The site on bacterial CDP-paratose 2-epimerase poses two chemical problems for a binder. Its helices and neighbouring loops expose aromatic and aliphatic side chains that shed water only under a close-fitting partner. Beside them lies a cluster of arginines, whose positive charges are costly to bury unpaired.

Target sequence: MRLHQLHRTTWLPIRVETAFDFFCDPVNLQKITPPELDFSLRENAPGEMGEGTEIEYRMRLWGLPIAWKSRIEDWCPDQSFTDTALKSPYRLWHHRHFLVADRSGTTMIDLVNYALPLWPFGELAHPIVRRQLRRIFDYREMTIQQLLGIQIAQGPSSAYQAA

Starting design, a three-helix minibinder of 89 residues: DEAEELRRELKEFREEYEKLLERFKEETKDDDEEVEEDLEEFKEGIDFFEDFEDEVDDGGKGSSKSKKLLIDFIDFFMRLMKVVIKQLS

Computed backbone of the complex, before any changes:
Amino acid sequence: MRLHQLHRTTWLPIRVETAFDFFCDPVNLQKITPPELDFSLRENAPGEMGEGTEIEYRMRLWGLPIAWKSRIEDWCPDQSFTDTALKSPYRLWHHRHFLVADRSGTTMIDLVNYALPLWPFGELAHPIVRRQLRRIFDYREMTIQQLLGIQIAQGPSSAYQAA
Amino acid sequence: DEAEELRRELKEFREEYEKLLERFKEETKDDDEEVEEDLEEFKEGIDFFEDFEDEVDDGGKGSSKSKKLLIDFIDFFMRLMKVVIKQLS
């Protein structure tokens, strides 16, 4: 099994408590996912998140219907949480969210550790998978700026632009 | 023989993978430095096929059935990748 990592860092001009509340609402995850993925929460979606919360989703990847189930772990209010896949197309999916108060805003860090199925042949698809993941996170970051009403005020950044 | 046939099939898959790399380059030609990492990983995939082709010659004494299953799996996987790359456009 080969482990891959995606690392994104974004500064948001909002208080850490506001950012954390946004990401703790599973409905907001649906809003920030590219529409071509047809991402939706299943009918039993929890009203709020906390340690041990399980969330089920439906989506489409390249036309294929996908079931996804996550468990929330390492719950630290206003600081961090982890989204661990219990059921997904990945062999491993472990998405850590960190939020750090940074003067008048928040630095948001996304750290995804993942593994592709079908080792070693699944690795042949990794450049395509990685590009798709970057597109998903680019969309997520752009949509967060729109929903929260403030743009990221910086030149080329490591997380969003990579330029 | 069977080892030579397997090597030939793997070479054909490597050539198809090289074509996928060229399609990926075309679909992403306006992108920035992030594409460079993707292109490098595609090139590593080409090296994987080359190494695999060589290993079949030197130590590939698997059964006929195992070799056929491997070829059928790789063929299925390459067909899937072609579908996925078409959807990038």
């Amino acid at each position: 099994m080969r482990l891959h990592q995606l690392h994104r860092t974004t500064w948001l001009p909002i208080r850490v408590e506001t950012a954390f509340d946004f990401f703790c609402d599973p409905v907001n995850l649906q809003k920030i996912t590219p529409p071509e993925l047809d991402f939706s929460l299943r009918e039993n979606a929890p009203g709020e998140m906390g340690e041990g919360t399980e969330i089920e989703y439906r989506m489409r990847l390249w036309g294929l219907p996908i079931a996804w189930k996550s468990r929330i772990e390492d719950w630290c209010p206003d600081q961090s949480f982890t989204d661990t896949a219990l059921k997904s197309p990945y062999r491993l999916w472990h998405h850590r969210h960190f939020l750090v108060a940074d003067r008048s805003g928040t630095t948001m860090i996304d750290l995804v550790n993942y593994a592709l199925p079908l080792w070693p042949f699944g690795e042949l698809a990794h450049p395509i998978v990685r590009r798709q993941l970057r597109r998903i996170f680019d969309y997520r970051e752009m949509t967060i700026q729109q929903l929260l009403g403030i743009q990221i005020a910086q030149g080329p950044s490591s997380a969003y632009q990579a330029a | 023989d069977e080892a030579e046939e397997l090597r030939r099939e793997l070479k054909e898959f490597r050539e198809e993978y090289e074509k996928l790399l060229e399609r990926f380059k075309e679909e992403t030609k306006d992108d920035d430095e992030e594409v460079e990492e993707d292109l490098e990983e595609f090139k590593e995939g080409i090296d994987f096929f080359e190494d695999f082709e060589d290993e079949v010659d030197d130590g590939g004494k698997g059964s006929s059935k195992s070799k056929k299953l491997l070829i059928d799996f790789i063929d299925f996987f390459m067909r899937l990748m072609k579908v996925v790359i078409k959807q990038l456009s």

All structures and binding effects here were predicted by computation, and none was measured. A script chose the mutations, making each variant from the best design so far.

## Variant 1: F48Y

F48Y, in binder helix 2, was predicted to impair binding and was dropped. Phe48 had rested against the target's Pro120, Phe121 and Leu124, whereas the tyrosine variant could not be placed reliably. The added hydroxyl may have been a poor match for this nonpolar patch.

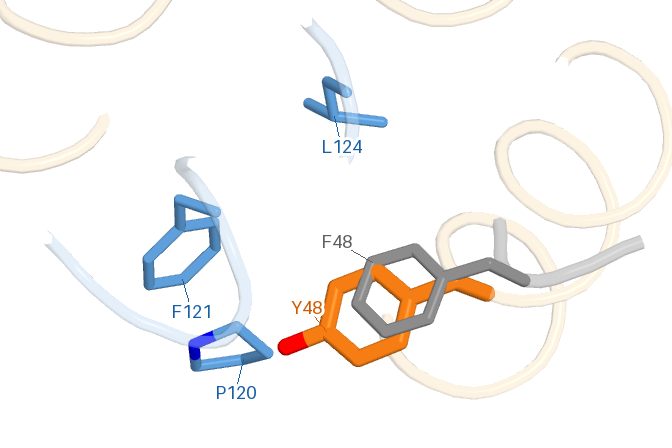
F48Y beside target Pro120, Phe121 and Leu124, with the old side chain gray, the new one orange and target residues blue. In every panel, a dashed line is a polar contact in that particular model; some don't hold up in repeat predictions, and the text doesn't count them.

## Variant 2: V84A

V84A, in helix 3, scored far above the starting design and was carried forward. Val84 had touched the target's Trp62 and Ile128. Alanine kept the Trp62 contact and made a backbone hydrogen bond with target Gln132. Elsewhere, binder Phe24 reached target Ile128, while binder Asp38 met target Pro127 and formed a salt bridge with Arg131. The smaller side chain probably let the binder settle more closely onto the site.

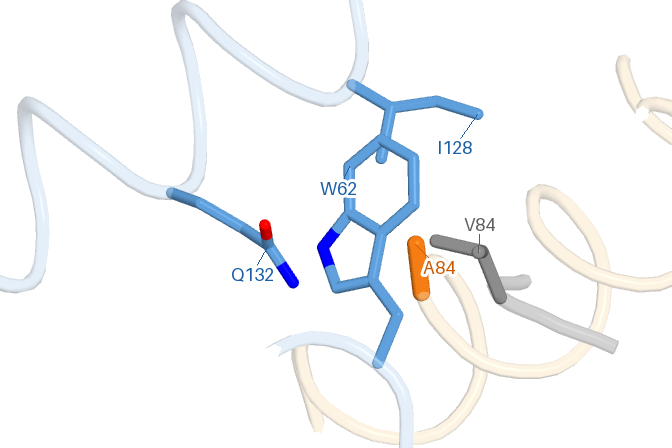
V84A with target Trp62, Ile128 and Gln132.

## Variant 3: V35A and Q87E

Pairing V35A in helix 2 with Q87E in helix 3 left predicted binding about the same, and neither was kept. Binder position 35 only grazed target Arg131 with either side chain. Glu87 lay more firmly against target Trp62 than glutamine had and made a backbone hydrogen bond with Arg135, but binder Asp38 lost touch with target Pro127.

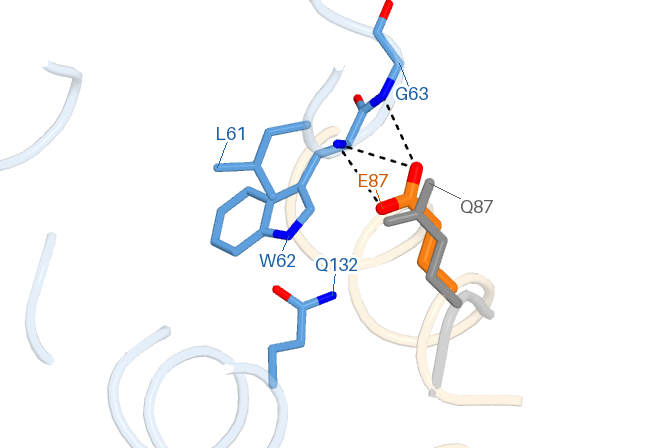
Q87E near target Leu61, Trp62, Gly63 and Gln132.

## Variant 4: E41R and L88A

E41R in helix 2 with L88A in helix 3 gave a far poorer predicted binder, which was discarded. Its placement was uncertain. Glu41 had hydrogen-bonded to target His126 and paired with Arg130, so arginine there plausibly brought like charges together. Alanine also removed most of Leu88, which had lain along target Arg131 and Gln132. Either change could have been responsible.

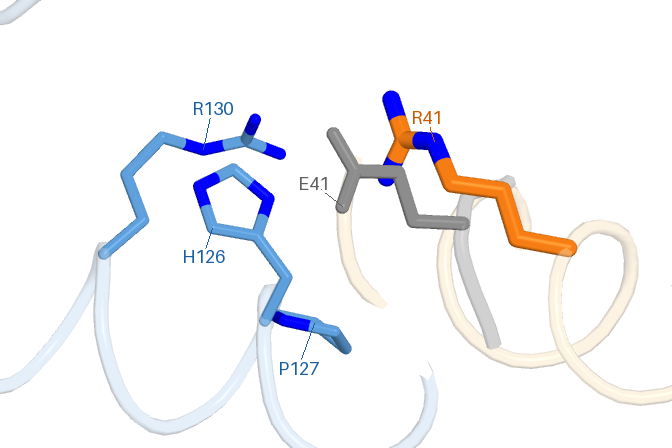
E41R, laid onto the earlier design's pose, with target His126, Pro127 and Arg130.

## Variant 5: D32P and F73P

With D32P in the loop after helix 1 and F73P in helix 3, the variant scored far below the best design so far. Asp32 had formed a salt bridge with target Arg134, and Phe73 had covered target Leu118 and Phe121. Neither proline held a lasting contact, and binder Phe24, Phe52 and Phe77 also lost packing. Proline lacks the backbone amide hydrogen and may have distorted helix 3.

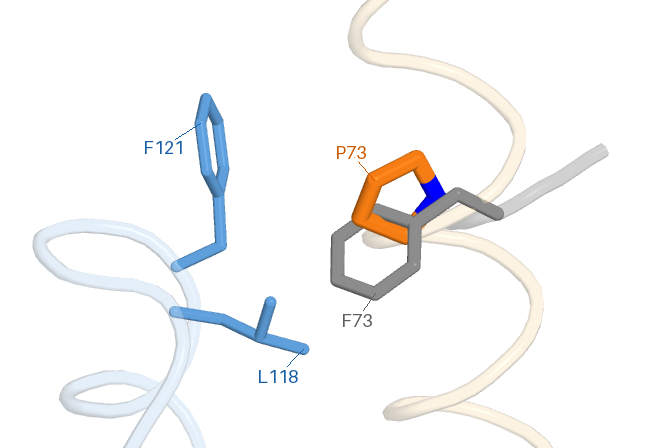
F73P beside target Leu118 and Phe121.

## Variant 6: F48L and L80Y

F48L in helix 2 and L80Y in helix 3 were together predicted to impair binding greatly. Both positions kept their target partners: Pro120, Phe121 and Leu124 for Leu48, and Trp62 and Leu64 for Tyr80. However, binder Ile74 and Phe77 came away from target Phe121, and binder Met81 from target Leu124, suggesting that the new shapes shifted helix 3.

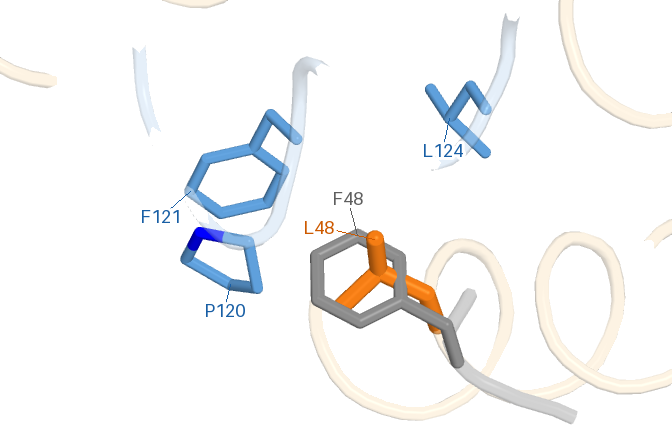
F48L with target Pro120, Phe121 and Leu124.

## Variant 7: E37W and M81Y

The combination of E37W in helix 2 and M81Y in helix 3 was a much poorer predicted binder. Glu37 had paired with target Arg130, and Met81 had fitted against target Leu124, Ala125 and Ile128. No dependable complex emerged. Losing the charge, or putting a rigid ring in place of flexible methionine, could account for this.

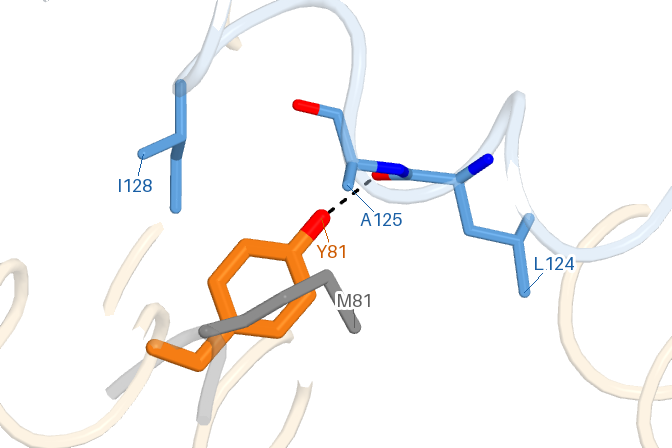
M81Y with target Leu124, Ala125 and Ile128.

## Variant 8: D38Y and S89Q

D38Y in helix 2, with S89Q at the binder's C terminus, scored far below the best design so far. The variant's binding mode was unresolved. Asp38 had formed salt bridges with target Arg130 and Arg131, while Ser89 had only brushed target Arg135. The lost carboxylate was the likelier cause, though it was not tested alone.

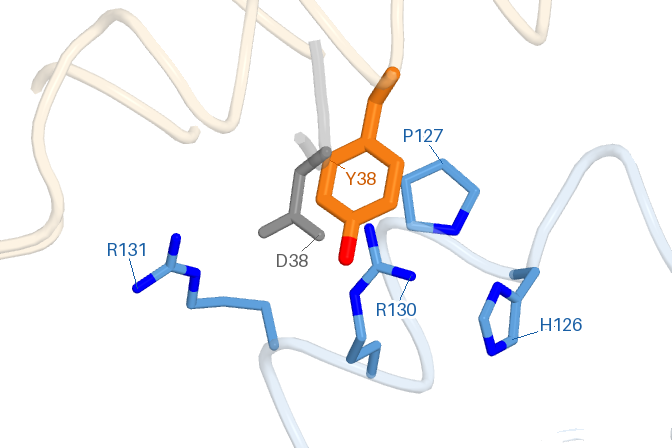
D38Y, superimposed on the earlier design's pose, with target His126, Pro127, Arg130 and Arg131.

## Variant 9: F77M

F77M, in helix 3, was predicted to impair binding severely. The Phe77 ring had spanned target Phe121, Gly122, Leu124 and Ala125, and without it the binder could not be positioned with confidence. In this design, the slimmer methionine apparently failed to replace that broad surface.

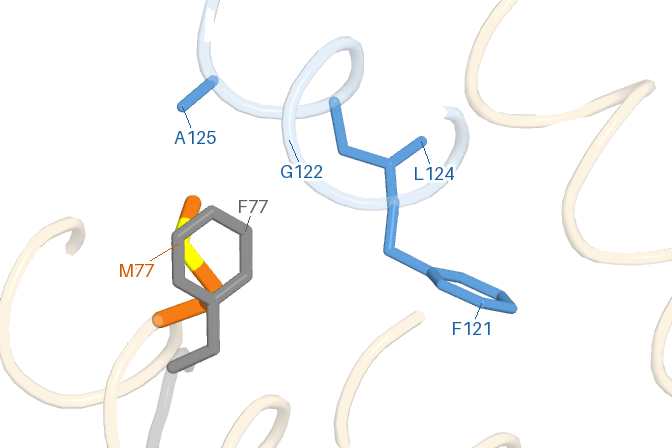
F77M with target Phe121, Gly122, Leu124 and Ala125.

## Variant 10: F42I and F77Y

F42I in helix 2 plus F77Y in helix 3 made a far poorer predicted binder, leaving the V84A design in place. Phe42 had covered target Pro127 and Ile128. Isoleucine shortened its reach, and Tyr77 added a hydroxyl where the target's side chains were nonpolar. Both were plausible costs, but there was no trustworthy complex to inspect.

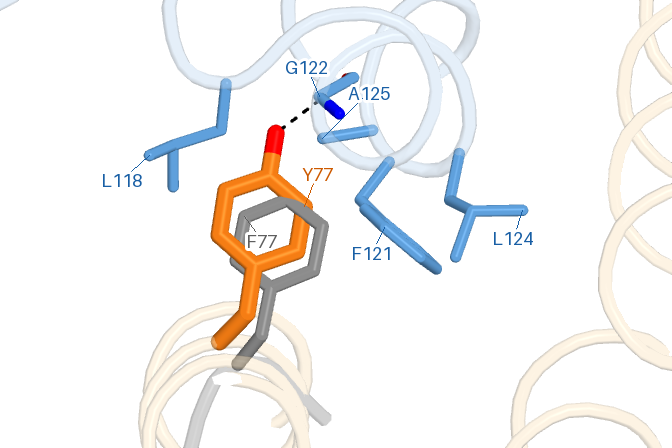
F77Y with target Leu118, Phe121, Gly122, Leu124 and Ala125.

## Variant 11: A84G and Q87E

A84G and Q87E, both near the end of helix 3, were predicted to improve binding and were carried forward. Gly84 only skimmed target Trp62 and Ile128, giving up alanine's backbone hydrogen bond with Gln132. Where glutamine had made glancing contacts, Glu87 lay against target Trp62 and hydrogen-bonded to the backbone of Trp62 and Gly63. Since Q87E had brought no gain alongside V35A, glycine may have made room for these bonds, although A84G was never tried alone.

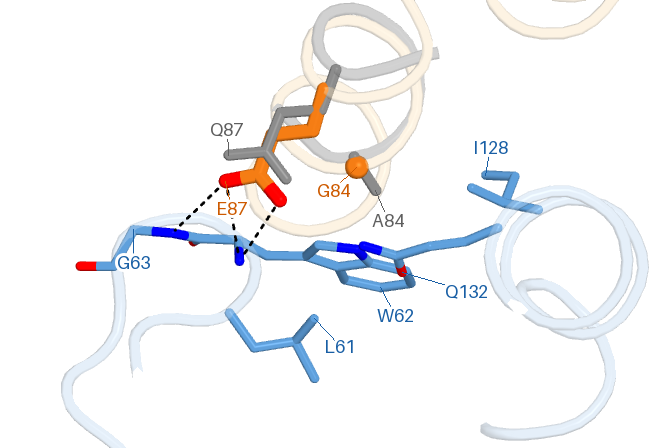
Q87E and A84G with target Leu61, Trp62, Gly63, Ile128 and Gln132.

## Variant 12: F77N and L80Y

The helix 3 pair F77N and L80Y scored far below the best design so far. Of phenylalanine's target partners, Asn77 retained only Ala125. Tyr80 traded target Leu64 for Leu61, Trp62, Ala125, Ile128 and Val129. Binder Glu44 and Phe73 gained contacts, while binder Phe24, Thr28 and Phe42 lost some. The rearranged interface seemingly could not compensate for a small polar residue on the hydrophobic patch, though Tyr80 may have contributed.

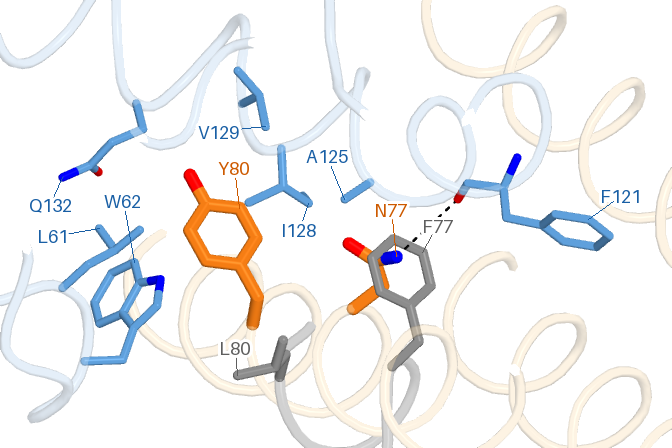
L80Y and F77N with target residues including Leu61, Trp62, Phe121, Ala125 and Ile128.

## Variant 13: E41I

E41I, in helix 2, produced a much poorer predicted binder. Isoleucine still touched target Pro127 but lost glutamate's hydrogen bond to His126 and salt bridge with Arg130. Binder Phe42 also parted from target Ile128, and binder Phe48 and Phe49 from target Leu124. This single mutation suggested that the polar bonds of Glu41 helped seat helix 2.

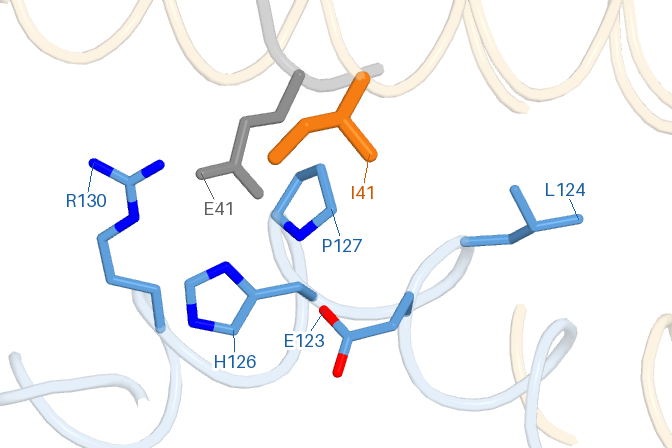
E41I with target Glu123, Leu124, His126, Pro127 and Arg130.

## Variant 14: F73Y and F77M

F73Y and F77M, both in helix 3, scored about level with the best design so far and were not adopted. Tyr73 stayed against target Leu118 and Phe121 and added a hydrogen bond to the Leu118 backbone. Met77 retained only target Gly122, while binder Asp32, Glu34 and Val35 gained contacts with target Arg131 or Arg134. These gains, or the changes already made at binder positions 84 and 87, may have offset a mutation that had been costly alone.

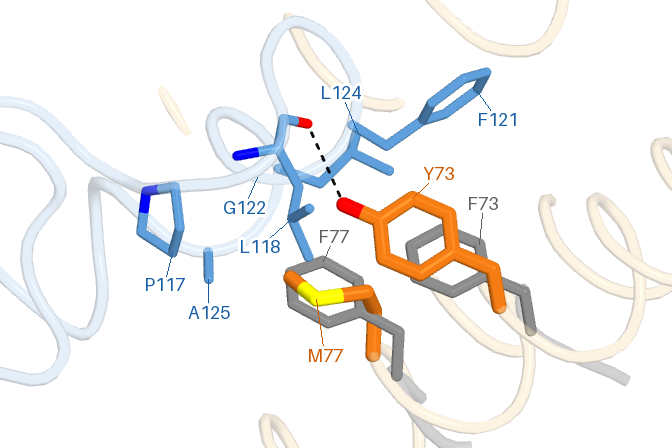
F77M and F73Y with target Pro117, Leu118, Phe121, Gly122, Leu124 and Ala125.

## Variant 15: E34G and F49V

E34G in the loop after helix 1 and F49V in helix 2 yielded a better predicted binder, and both were kept. Gly34 gave up glutamate's salt bridge with target Arg134 and made a backbone hydrogen bond with Arg131. Val49 touched target Leu124, as phenylalanine had. Binder Phe13 now reached that leucine while Phe48 left it, and binder Phe24 lost target Pro127. A more flexible loop or repacking around the smaller valine could have helped, but the contacts did not settle which.

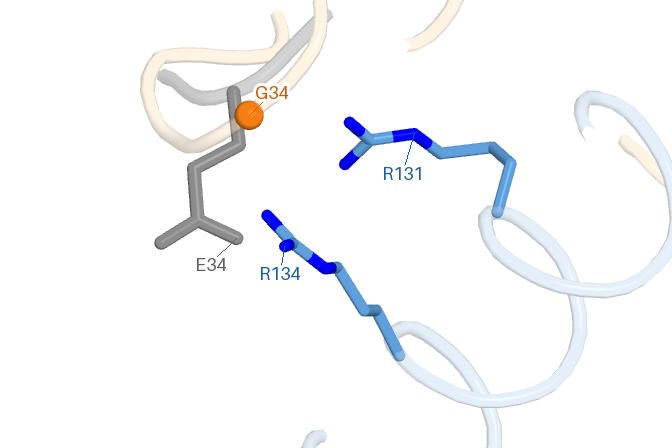
E34G with target Arg131 and Arg134.

## Variant 16: E41I and F48V

Together, E41I and F48V in helix 2 were predicted to impair binding sharply. Ile41 lay against target His126 and Pro127 without glutamate's polar bonds, and Val48 kept target Pro120 but no longer reached Phe121. Binder Glu27 and Asp31 also lost their bonds to target Arg135. Because E41I had already fared badly alone, the share due to F48V was unclear.

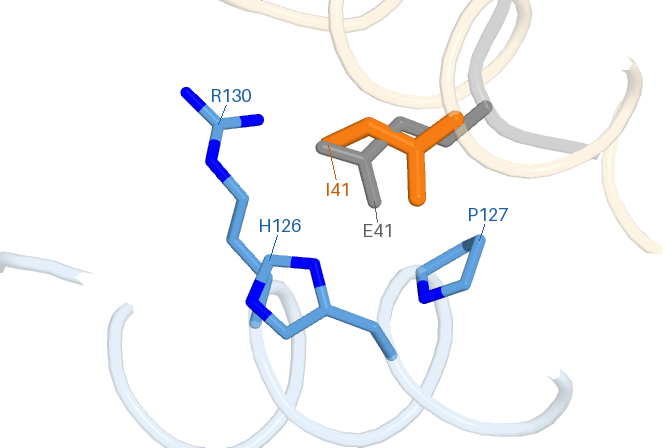
E41I beside target His126, Pro127 and Arg130.

## Variant 17: E50K and K68R

E50K in helix 2 and K68R in helix 3 made no appreciable difference to predicted binding and were not retained. Neither position engaged the target consistently before or after mutation, which probably explained why even a charge reversal was tolerated.

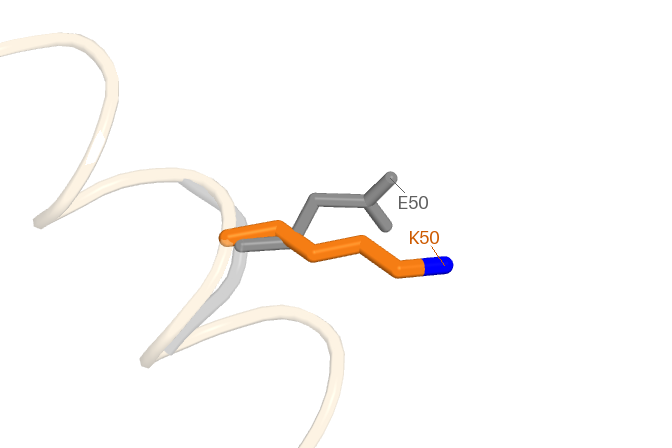
E50K, with no target residue near enough to be drawn.

## The final design

The best design overall was variant 15, which differed from the start by E34G, F49V, V84G and Q87E. It scored far above the starting design, and its interface was predicted with confidence.

Final sequence: DEAEELRRELKEFREEYEKLLERFKEETKDDDEGVEEDLEEFKEGIDFVEDFEDEVDDGGKGSSKSKKLLIDFIDFFMRLMKVGIKELS

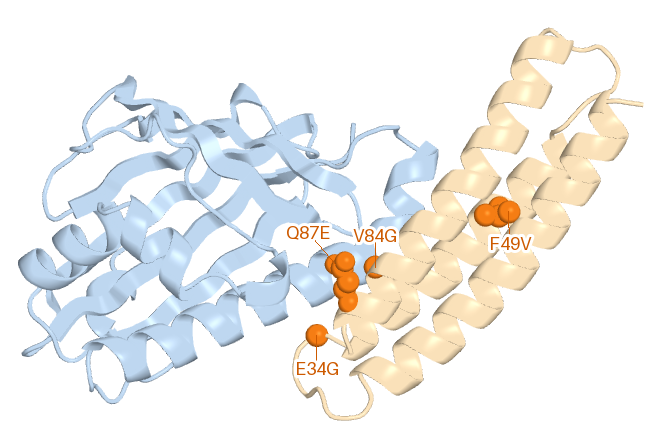
The whole final complex, with the target pale blue, the binder pale orange and side chains that differ from the start as orange spheres.

## What the predictions favored

On the target's hydrophobic stretch from Leu118 to Ile128, the predictions favored broad nonpolar coverage by binder Phe42, Phe48, Phe73, Phe77 and Met81. Single mutations supported phenylalanine at 48 and 77, although Met77 was tolerated alongside Tyr73 in a later design. Evidence for the other positions came from contacts and paired mutations.

Opposite the target's His126, Arg130 and Arg131, they favored acidic side chains, most clearly binder Glu41 and probably Glu37 and Asp38. Near target Trp62, a small residue suited binder position 84, either alanine or glycine combined with Glu87. Gly34 and Val49 were favored as a pair, so not every salt bridge or aromatic ring was needed.

The changes to avoid, on these predictions, were removing the acids that faced target Arg130 and putting polar groups at binder positions 48 or 77. Proline within helix 3 and tyrosine at binder positions 80 or 81 were also suspect, though each was tried only with another mutation.